The starting design was an antibody Fv that sat on the RNase H type-1 domain of the putative ribonuclease H protein At1g65750 from Arabidopsis thaliana. Its three heavy-chain CDRs straddled a stretch where a target helix runs through a loop into a strand, while light CDR1 reached a neighbouring patch.

Target: CVGWVKVNTDGASRGNPGLASAGGVLRDCTGAWCGGFSLNIGRCSAPQAELWGVYYGLYFAWEKKVPRVELEVDSEVIVGFLKTGISDSHPLSFLVRLCHGFLQKDWLVRIVHVYREANRLADGLANYAFS

Starting design: VH: QVQLVQSGAEVKKPGASVKVSCKASGYTLTESFTHWVRQAPGQGLEWMGRINPLFPLTKYAPRLQDRVTMTRDTSTSTVYMELSSLRSEDTAVYYCARFNSELPESYWGQGTTVTVSS VL: DVVMTQSPLSLPVTLGQPASISCKSSQSLLSSRGDNLLHWFQQRPGQSPRRLIYKASNRDSGVPDRFSGSGSGTDFTLKISRVEAEDVGVYYCMQGVQFPYTFGQGTRLEIK

A model of the two together, with the target as the first chain:
């Protein structure tokens, strides 16, 4: 896994829609901390908050010049939308296209589903943004 | 030796389509974009486009955008480039390649000669 | 489209002597992250192209250290410190900063 950085992301909202936040953590292949974020993202639905988490996870990895990213997300639905795309009429299409903008950059990205317990720090960082 | 193995030479008439395959032989970089580059006889290289193997993301050269389609079959580690409405100026060797700007590895196919003649 | 201009287009060289190829772009190749997205390729007679240099100055794996790249912005140079018989071929620069990616016209290196 040399050169791979693991990025765990999550989004949270107080309501669907409601006040929303995004959080994430970046770790290198030895598990060492490379960075993190906890952001207020205004009002949106829970799936929108999760996609904003993915977007900022990719943004910060790109800004850190990470050449190889494993993005880990605890929503199979969001992973599916990113891997297959969604119709232009879907409410999430704008955010999926924003994330795809980062995936079009000249680097290696893979996105995998992880279960919630493997994503707890990202979830905690997203919830911290509410305080 | 890791190689990208391309389908064989094709002879086509103007107005037809051609579909060239590119399959990784041996070890593969499954996350790397696959680029298509062509070279007309005696000419330089022309980038045609690229396809991401994992996401539904392609970029095509604008000159070819209306005629080129790139697809993938992840179960066979194969990508395809299809060029439609062929003209005599599409006669070229077509190469696939896997590389990116962040990694020191690159791989090229052997080339596929496409001849368009009436 | 970004226009890539190489010089010279034909480069006869004596074995063992240095060679230098210039590549100039119509726009800066500097990315938002500060990298020069200029790459060099070699095509030996009858063979597929291969990448020699990525991001102006980084050698691909397996490329001999007699090959080096330099430059920034719009002006780039590929150097071969001591030309060997196997270096005969055509050398192309390519920009990766903006779609469509574009190549220079090529520089044909020949042994005198």

All structures and binding changes here were computed rather than measured. Numbering is sequential along each chain. Antibody residues are marked heavy or light, and unmarked residues belong to the target. Each mutant was compared with its parent, the best design so far.

The first mutant changed heavy F to W at position 55, P to H at 56 and N to Y at 100. The phenylalanine had nestled among L82, K83, L103 and I111, the proline against K83, T84 and H100, and the asparagine against D106. The predicted outcome for engagement was a loss. Tryptophan added a hydrogen bond to the V109 backbone and tyrosine reached W107 and L108, but histidine found no partner and heavy E31 left W4 and L108. The added bulk may have unsettled the fit.

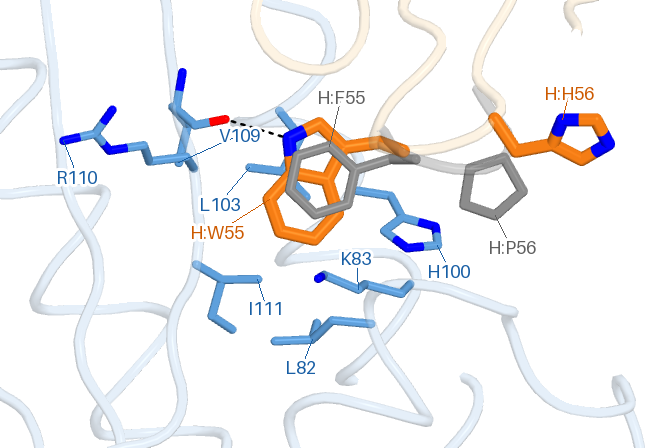
Heavy F to W at 55 and P to H at 56, with old side chains gray, new ones orange, and target residues including L82, K83 and V109 blue. Only one of the repeated predictions is pictured each time, with dashes for its possible hydrogen bonds; some don't hold up in repeat predictions, and the text doesn't count them.

Next came heavy K to E at position 59, with light R to F at 33 and D to Q at 35. The lysine had touched Q104, the arginine had hydrogen-bonded with W62 and K65, and the aspartate had grazed K65. This binder was predicted to underperform the parent badly. It could not be placed reliably, so no contacts explain the loss.

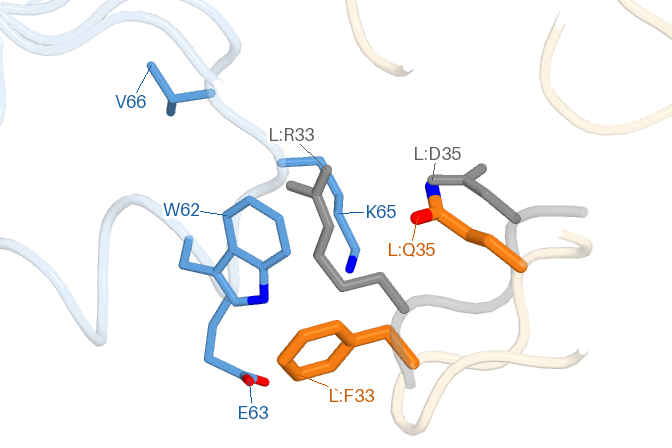
Light R to F at 33 and D to Q at 35, near W62 and K65.

Another mutant combined heavy P to H at position 56, N to R at 100 and L to E at 103. The proline had rested on K83, T84 and H100, the asparagine on D106, and the leucine on R68 and L108. Its modelled hold was neither firmer nor looser. Arginine formed a salt bridge with D106, perhaps offsetting the packing surrendered at the other two positions.

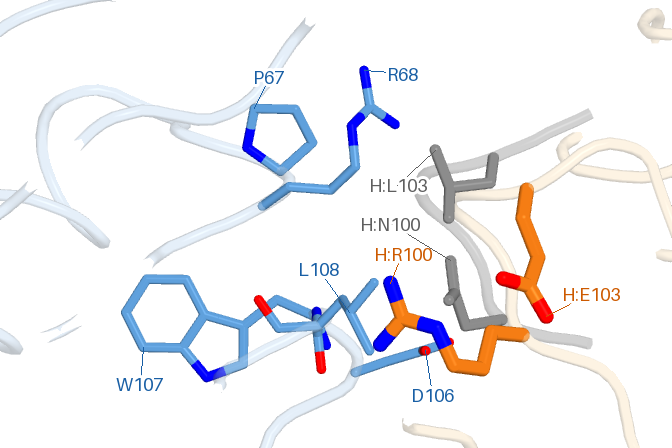
Heavy N to R at 100 and L to E at 103, near R68, D106 and L108.

Heavy S to H at position 32, N to S at 100 and L to I at 103 replaced residues that had, respectively, brushed L108, touched D106, and leaned on R68 and L108. The computed result was a loss. Histidine met L108 and serine hydrogen-bonded to D106, but isoleucine missed R68 and packing slipped elsewhere, which may have outweighed those gains.

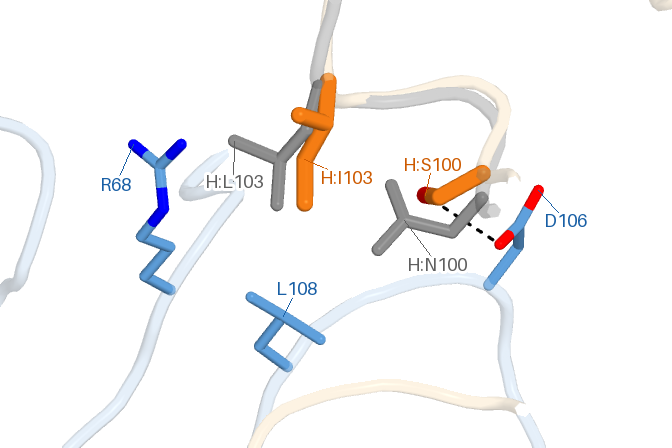
Heavy L to I at 103 and N to S at 100, near R68, D106 and L108.

Then came heavy E to D at position 31, L to E at 54 and N to T at 100. The glutamate had paired with R110 and touched W4 and L108, while the leucine had lain against R110 and the asparagine against D106. This binder outperformed the parent in the prediction and replaced it. The shorter aspartate only skimmed the strand, but heavy E54 formed a salt bridge with K83 and threonine covered D106 and W107. Either gain could have been responsible.

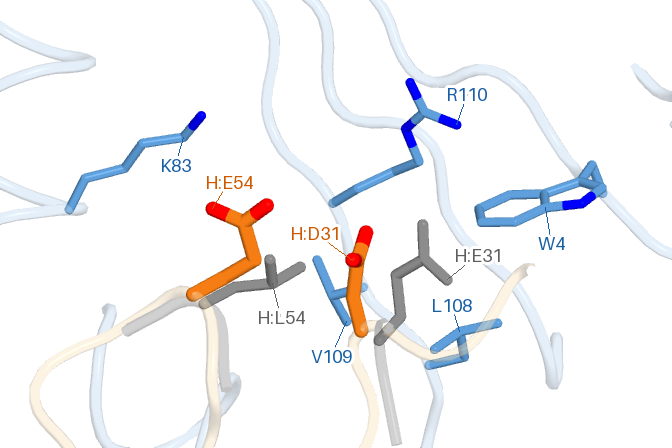
Heavy E to D at 31 and L to E at 54, near W4, K83 and R110.

Heavy T to I at position 34, E to Y at 54 and P to N at 56 altered a noncontacting residue, the K83 salt bridge, and the proline beside K83, T84 and H100. The predicted hold was about the same. Isoleucine and asparagine made no lasting contact. Tyrosine hydrogen-bonded to K83 and the I111 backbone, plausibly standing in for the charge pair.

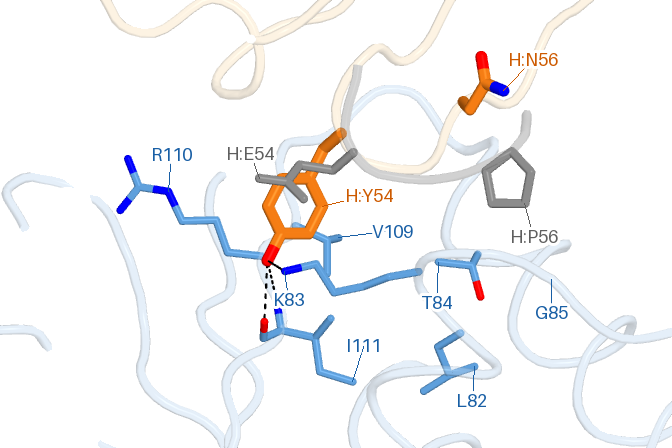
Heavy E to Y at 54 and P to N at 56, near K83, R110 and I111.

The next mutant carried heavy S to H at position 32 and P to I at 53, with light Y to W at 101. Only the serine had reached the target, grazing L108. The predicted outcome was a slight improvement, and this became the parent. Histidine settled against L108 and tryptophan against D106, while isoleucine stayed clear. The larger side chains probably added a little buried surface.

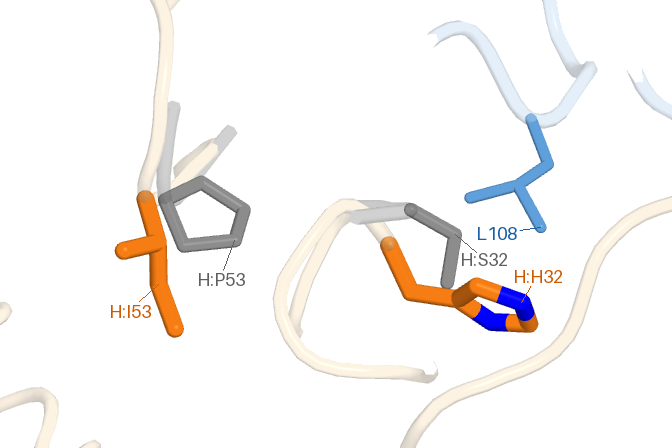
Heavy S to H at 32 and P to I at 53, with L108.

Heavy T to E at position 28, S to F at 101 and L to V at 103 followed. The threonine had been free of the target, the serine hydrogen-bonded to D106, and the leucine spread over P67, R68 and L108. The modelled binder performed like the parent. Phenylalanine kept the main-chain bond to D106 and valine still met R68 and L108, which apparently sufficed.

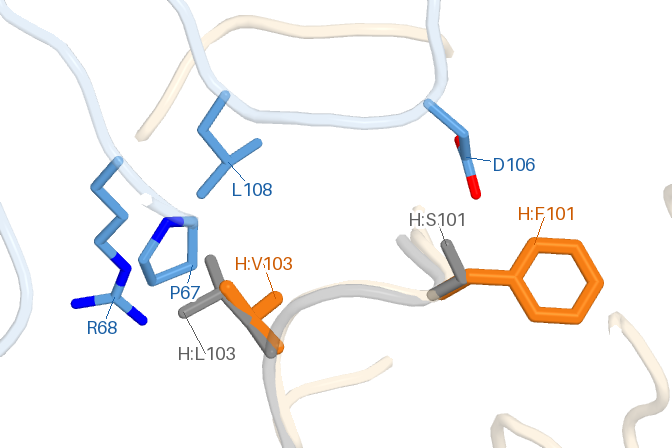
Heavy L to V at 103 and S to F at 101, near P67, R68, D106 and L108.

A single substitution, heavy P to G at position 56, removed a ring that had rested on T84 and H100. The predicted hold was firmer, and this mutant became the parent. Glycine itself made no steady contact, but heavy N52 and heavy E54 gained hydrogen bonds to the backbones of L103 and I111, respectively. Glycine allows backbone angles that proline forbids, so the loop probably settled into a better shape.

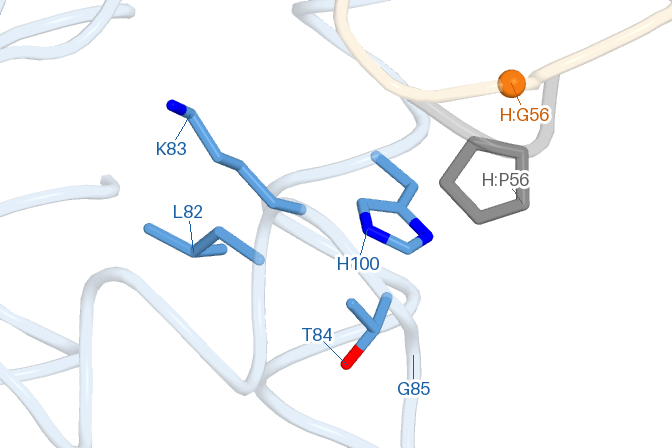
Heavy P to G at 56, near K83, T84 and H100.

Heavy G to P at position 56 and T to S at 100 were then joined by light P to S at 100. Only the threonine had engaged the target, hydrogen-bonding to D106 and touching L108. The computed outcome was a large loss. Proline regained T84 and H100, but the heavy N52 bond disappeared and heavy S100 missed L108. Renewed loop stiffness is a likely contributor, though it was not isolated here.

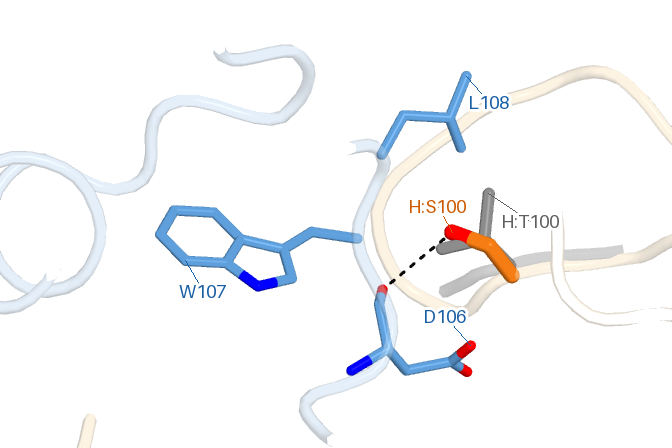
Heavy T to S at 100, near D106, W107 and L108.

Heavy F to H at position 33 exchanged the ring lying against Q104 and K105. This binder was predicted to perform like the parent. Histidine hydrogen-bonded to the W107 backbone while neighbours lost packing on L108, apparently an even trade.

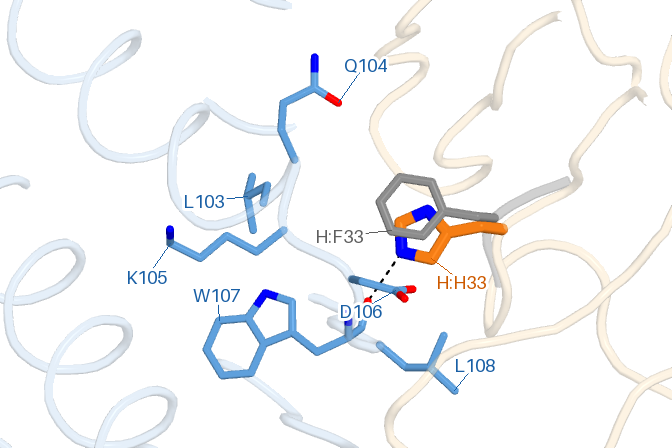
Heavy F to H at 33, near Q104, K105 and W107.

Next were heavy L to H at position 57 and T to G at 100, with light R to L at 33. The leucine had covered H100, L103 and Q104, the threonine D106 and L108, and the arginine W62 and K65. The modelled hold was far looser. The antibody shifted, with histidine keeping only Q104, glycine nothing, and the new leucine only K65. Weakening separate anchors together was probably too much.

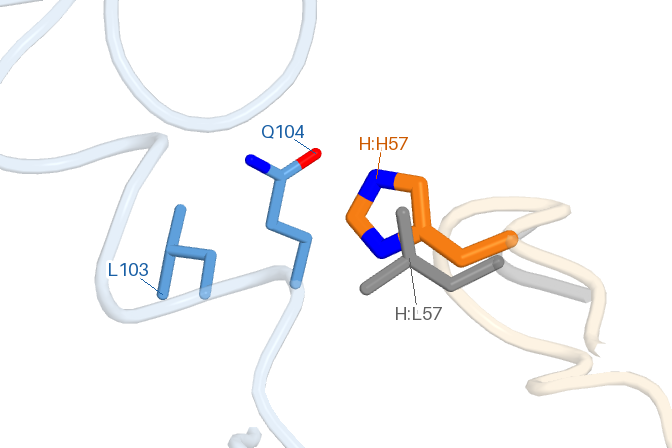
Heavy L to H at 57, near L103 and Q104, with the parent laid onto the new pose.

Another mutant took heavy D to M at position 31, R to N at 50 and E to H at 54. The aspartate had paired with R110, the arginine had bonded to the Q104 backbone, and the glutamate had paired with K83. The predicted result was a large loss. Methionine and asparagine both disengaged, whereas histidine lost the salt bridge but kept the packing and the I111 backbone bond. That casts more suspicion on the first two.

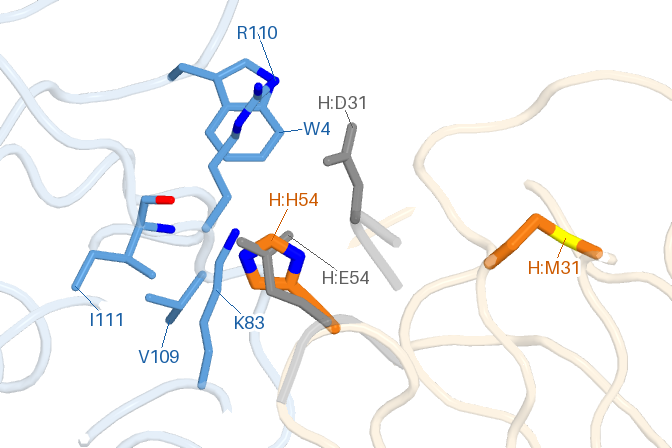
Heavy E to H at 54 and D to M at 31, near W4, K83, R110 and I111.

Heavy E to Y at position 54 and T to R at 100, with light R to D at 33, replaced partners of K83, of D106, and of W62 and K65, respectively. This binder was computed to underperform the parent severely, and no trustworthy pose emerged. Both heavy-chain replacements had appeared in neutral mutants, so the light-chain charge reversal is the likeliest cause.

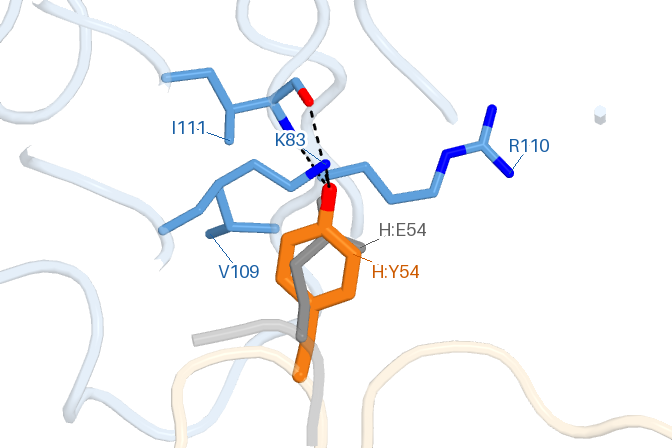
Heavy E to Y at 54, near K83, R110 and I111.

Then came heavy R to D at position 50 and T to H at 58, with light D to W at 35. Both heavy residues had hydrogen-bonded with Q104, and the aspartate had paired with K65. The predicted hold was far looser. Histidine preserved its main-chain bond, but tryptophan only brushed K65 and heavy D50 lost contact. A carboxylate cannot donate a hydrogen bond to a backbone carbonyl as arginine can, which may explain part of the drop.

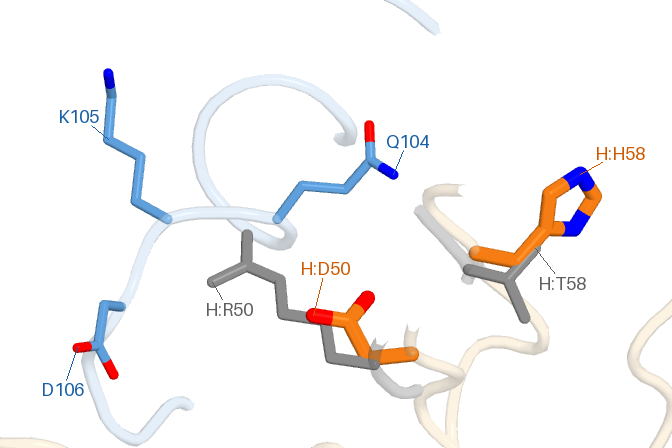
Heavy R to D at 50 and T to H at 58, near Q104, K105 and D106.

Heavy F to V at position 55 and E to V at 102 accompanied light R to M at 33. The phenylalanine had spanned L82, K83, L103, V109 and I111, the glutamate P67 and W107, and the arginine W62 and K65. The modelled outcome was a large loss. Heavy V102 kept its neighbours, but heavy V55 reached only K83 and L103, and methionine lacked the bond to the W62 backbone. Both deficits probably mattered.

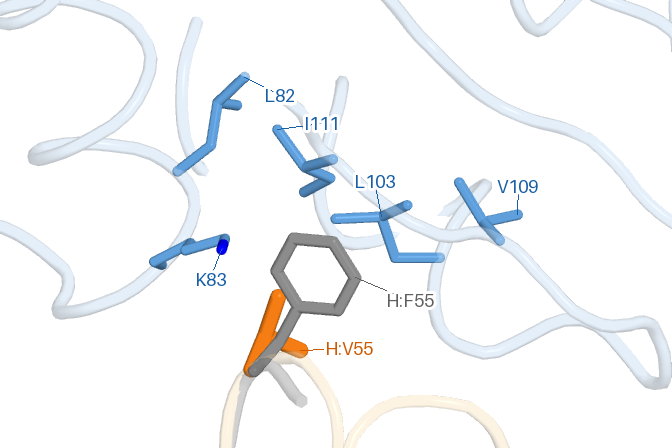
Heavy F to V at 55, near L82, L103, V109 and I111.

Light R to M at position 33 was also combined with heavy N to Y at 52 and T to Y at 58. The old residues had hydrogen-bonded with W62, L103 and Q104, respectively. This binder fell far below the parent in the prediction. The pose moved and those bonds vanished, although heavy Y52 found the V109 backbone. The bulky rings may have compounded the loss of the arginine.

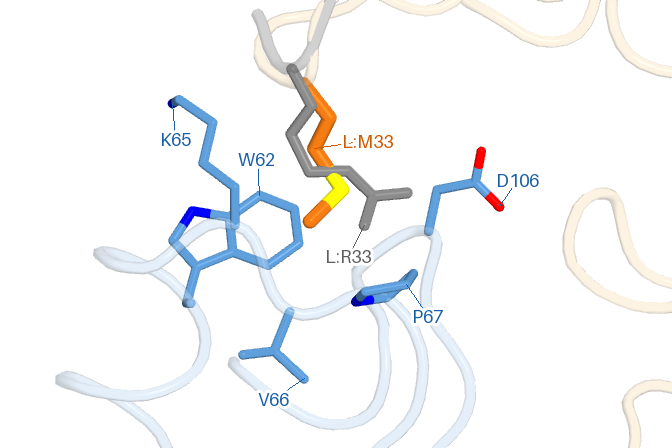
Light R to M at 33, near W62, K65 and V66, with the parent laid onto the new pose.

Heavy H to N at position 32 and F to I at 33, with light D to W at 35, changed the partners of L108, of Q104 and K105, and of K65, respectively. The computed hold was neither firmer nor looser. Asparagine grazed L108, isoleucine met D106, and tryptophan lay against K65, suggesting that packing could replace that salt bridge.

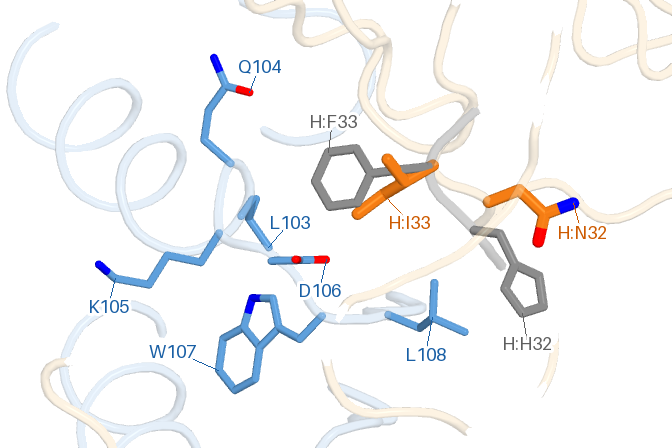
Heavy F to I at 33 and H to N at 32, near Q104, D106 and L108.

Heavy E to G at position 54 removed a side chain that had paired with K83, touched R110 and bonded to the I111 backbone. The predicted outcome was essentially no change. Glycine merely brushed K83, and light W101 regained D106. The glutamate's polar contacts may have done little more than repay the cost of shedding water.

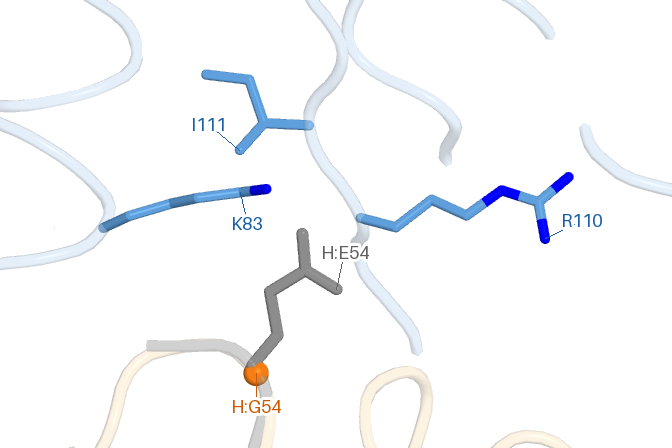
Heavy E to G at 54, near K83, R110 and I111.

The best design overall was the parent established by heavy P to G at position 56. It also carried heavy D31, heavy H32, heavy I53, heavy E54, heavy T100 and light W101. It was predicted to bind far better than the start, through a confidently modelled interface.

Final design: VH: QVQLVQSGAEVKKPGASVKVSCKASGYTLTDHFTHWVRQAPGQGLEWMGRINIEFGLTKYAPRLQDRVTMTRDTSTSTVYMELSSLRSEDTAVYYCARFTSELPESYWGQGTTVTVSS VL: DVVMTQSPLSLPVTLGQPASISCKSSQSLLSSRGDNLLHWFQQRPGQSPRRLIYKASNRDSGVPDRFSGSGSGTDFTLKISRVEAEDVGVYYCMQGVQFPWTFGQGTRLEIK

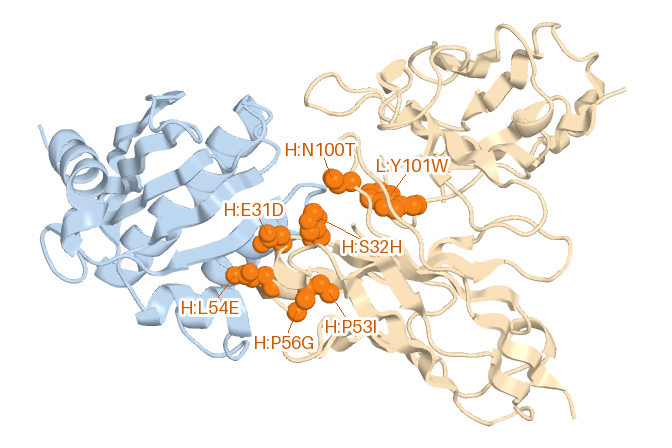
The final complex, with the target pale blue, the antibody pale orange, and side chains that differ from the start as orange spheres.

The predictions favor a binder that combines hydrophobic cover with hydrogen bonds to this target's exposed backbone. Heavy F55 covers the patch around L82, L103 and I111, with heavy L57 alongside on the helix. Arginines at heavy 50 and light 33 bond to the backbones of Q104 and W62, and every mutant lacking either fared far worse, although neither was changed alone. The favored arrangement also has asparagine at heavy 52 for the L103 backbone, an acid at heavy 31 facing R110, and threonine at heavy 100, whose hydroxyl and methyl suit D106 and L108.

The clearest single preference is glycine over proline at heavy 56, even at the price of direct contacts. Heavy 33 and 54 each tolerated a substitution made alone. The changes to avoid are restoring that proline, removing either arginine and, less certainly, resizing heavy F55 or crowding its loop with large rings.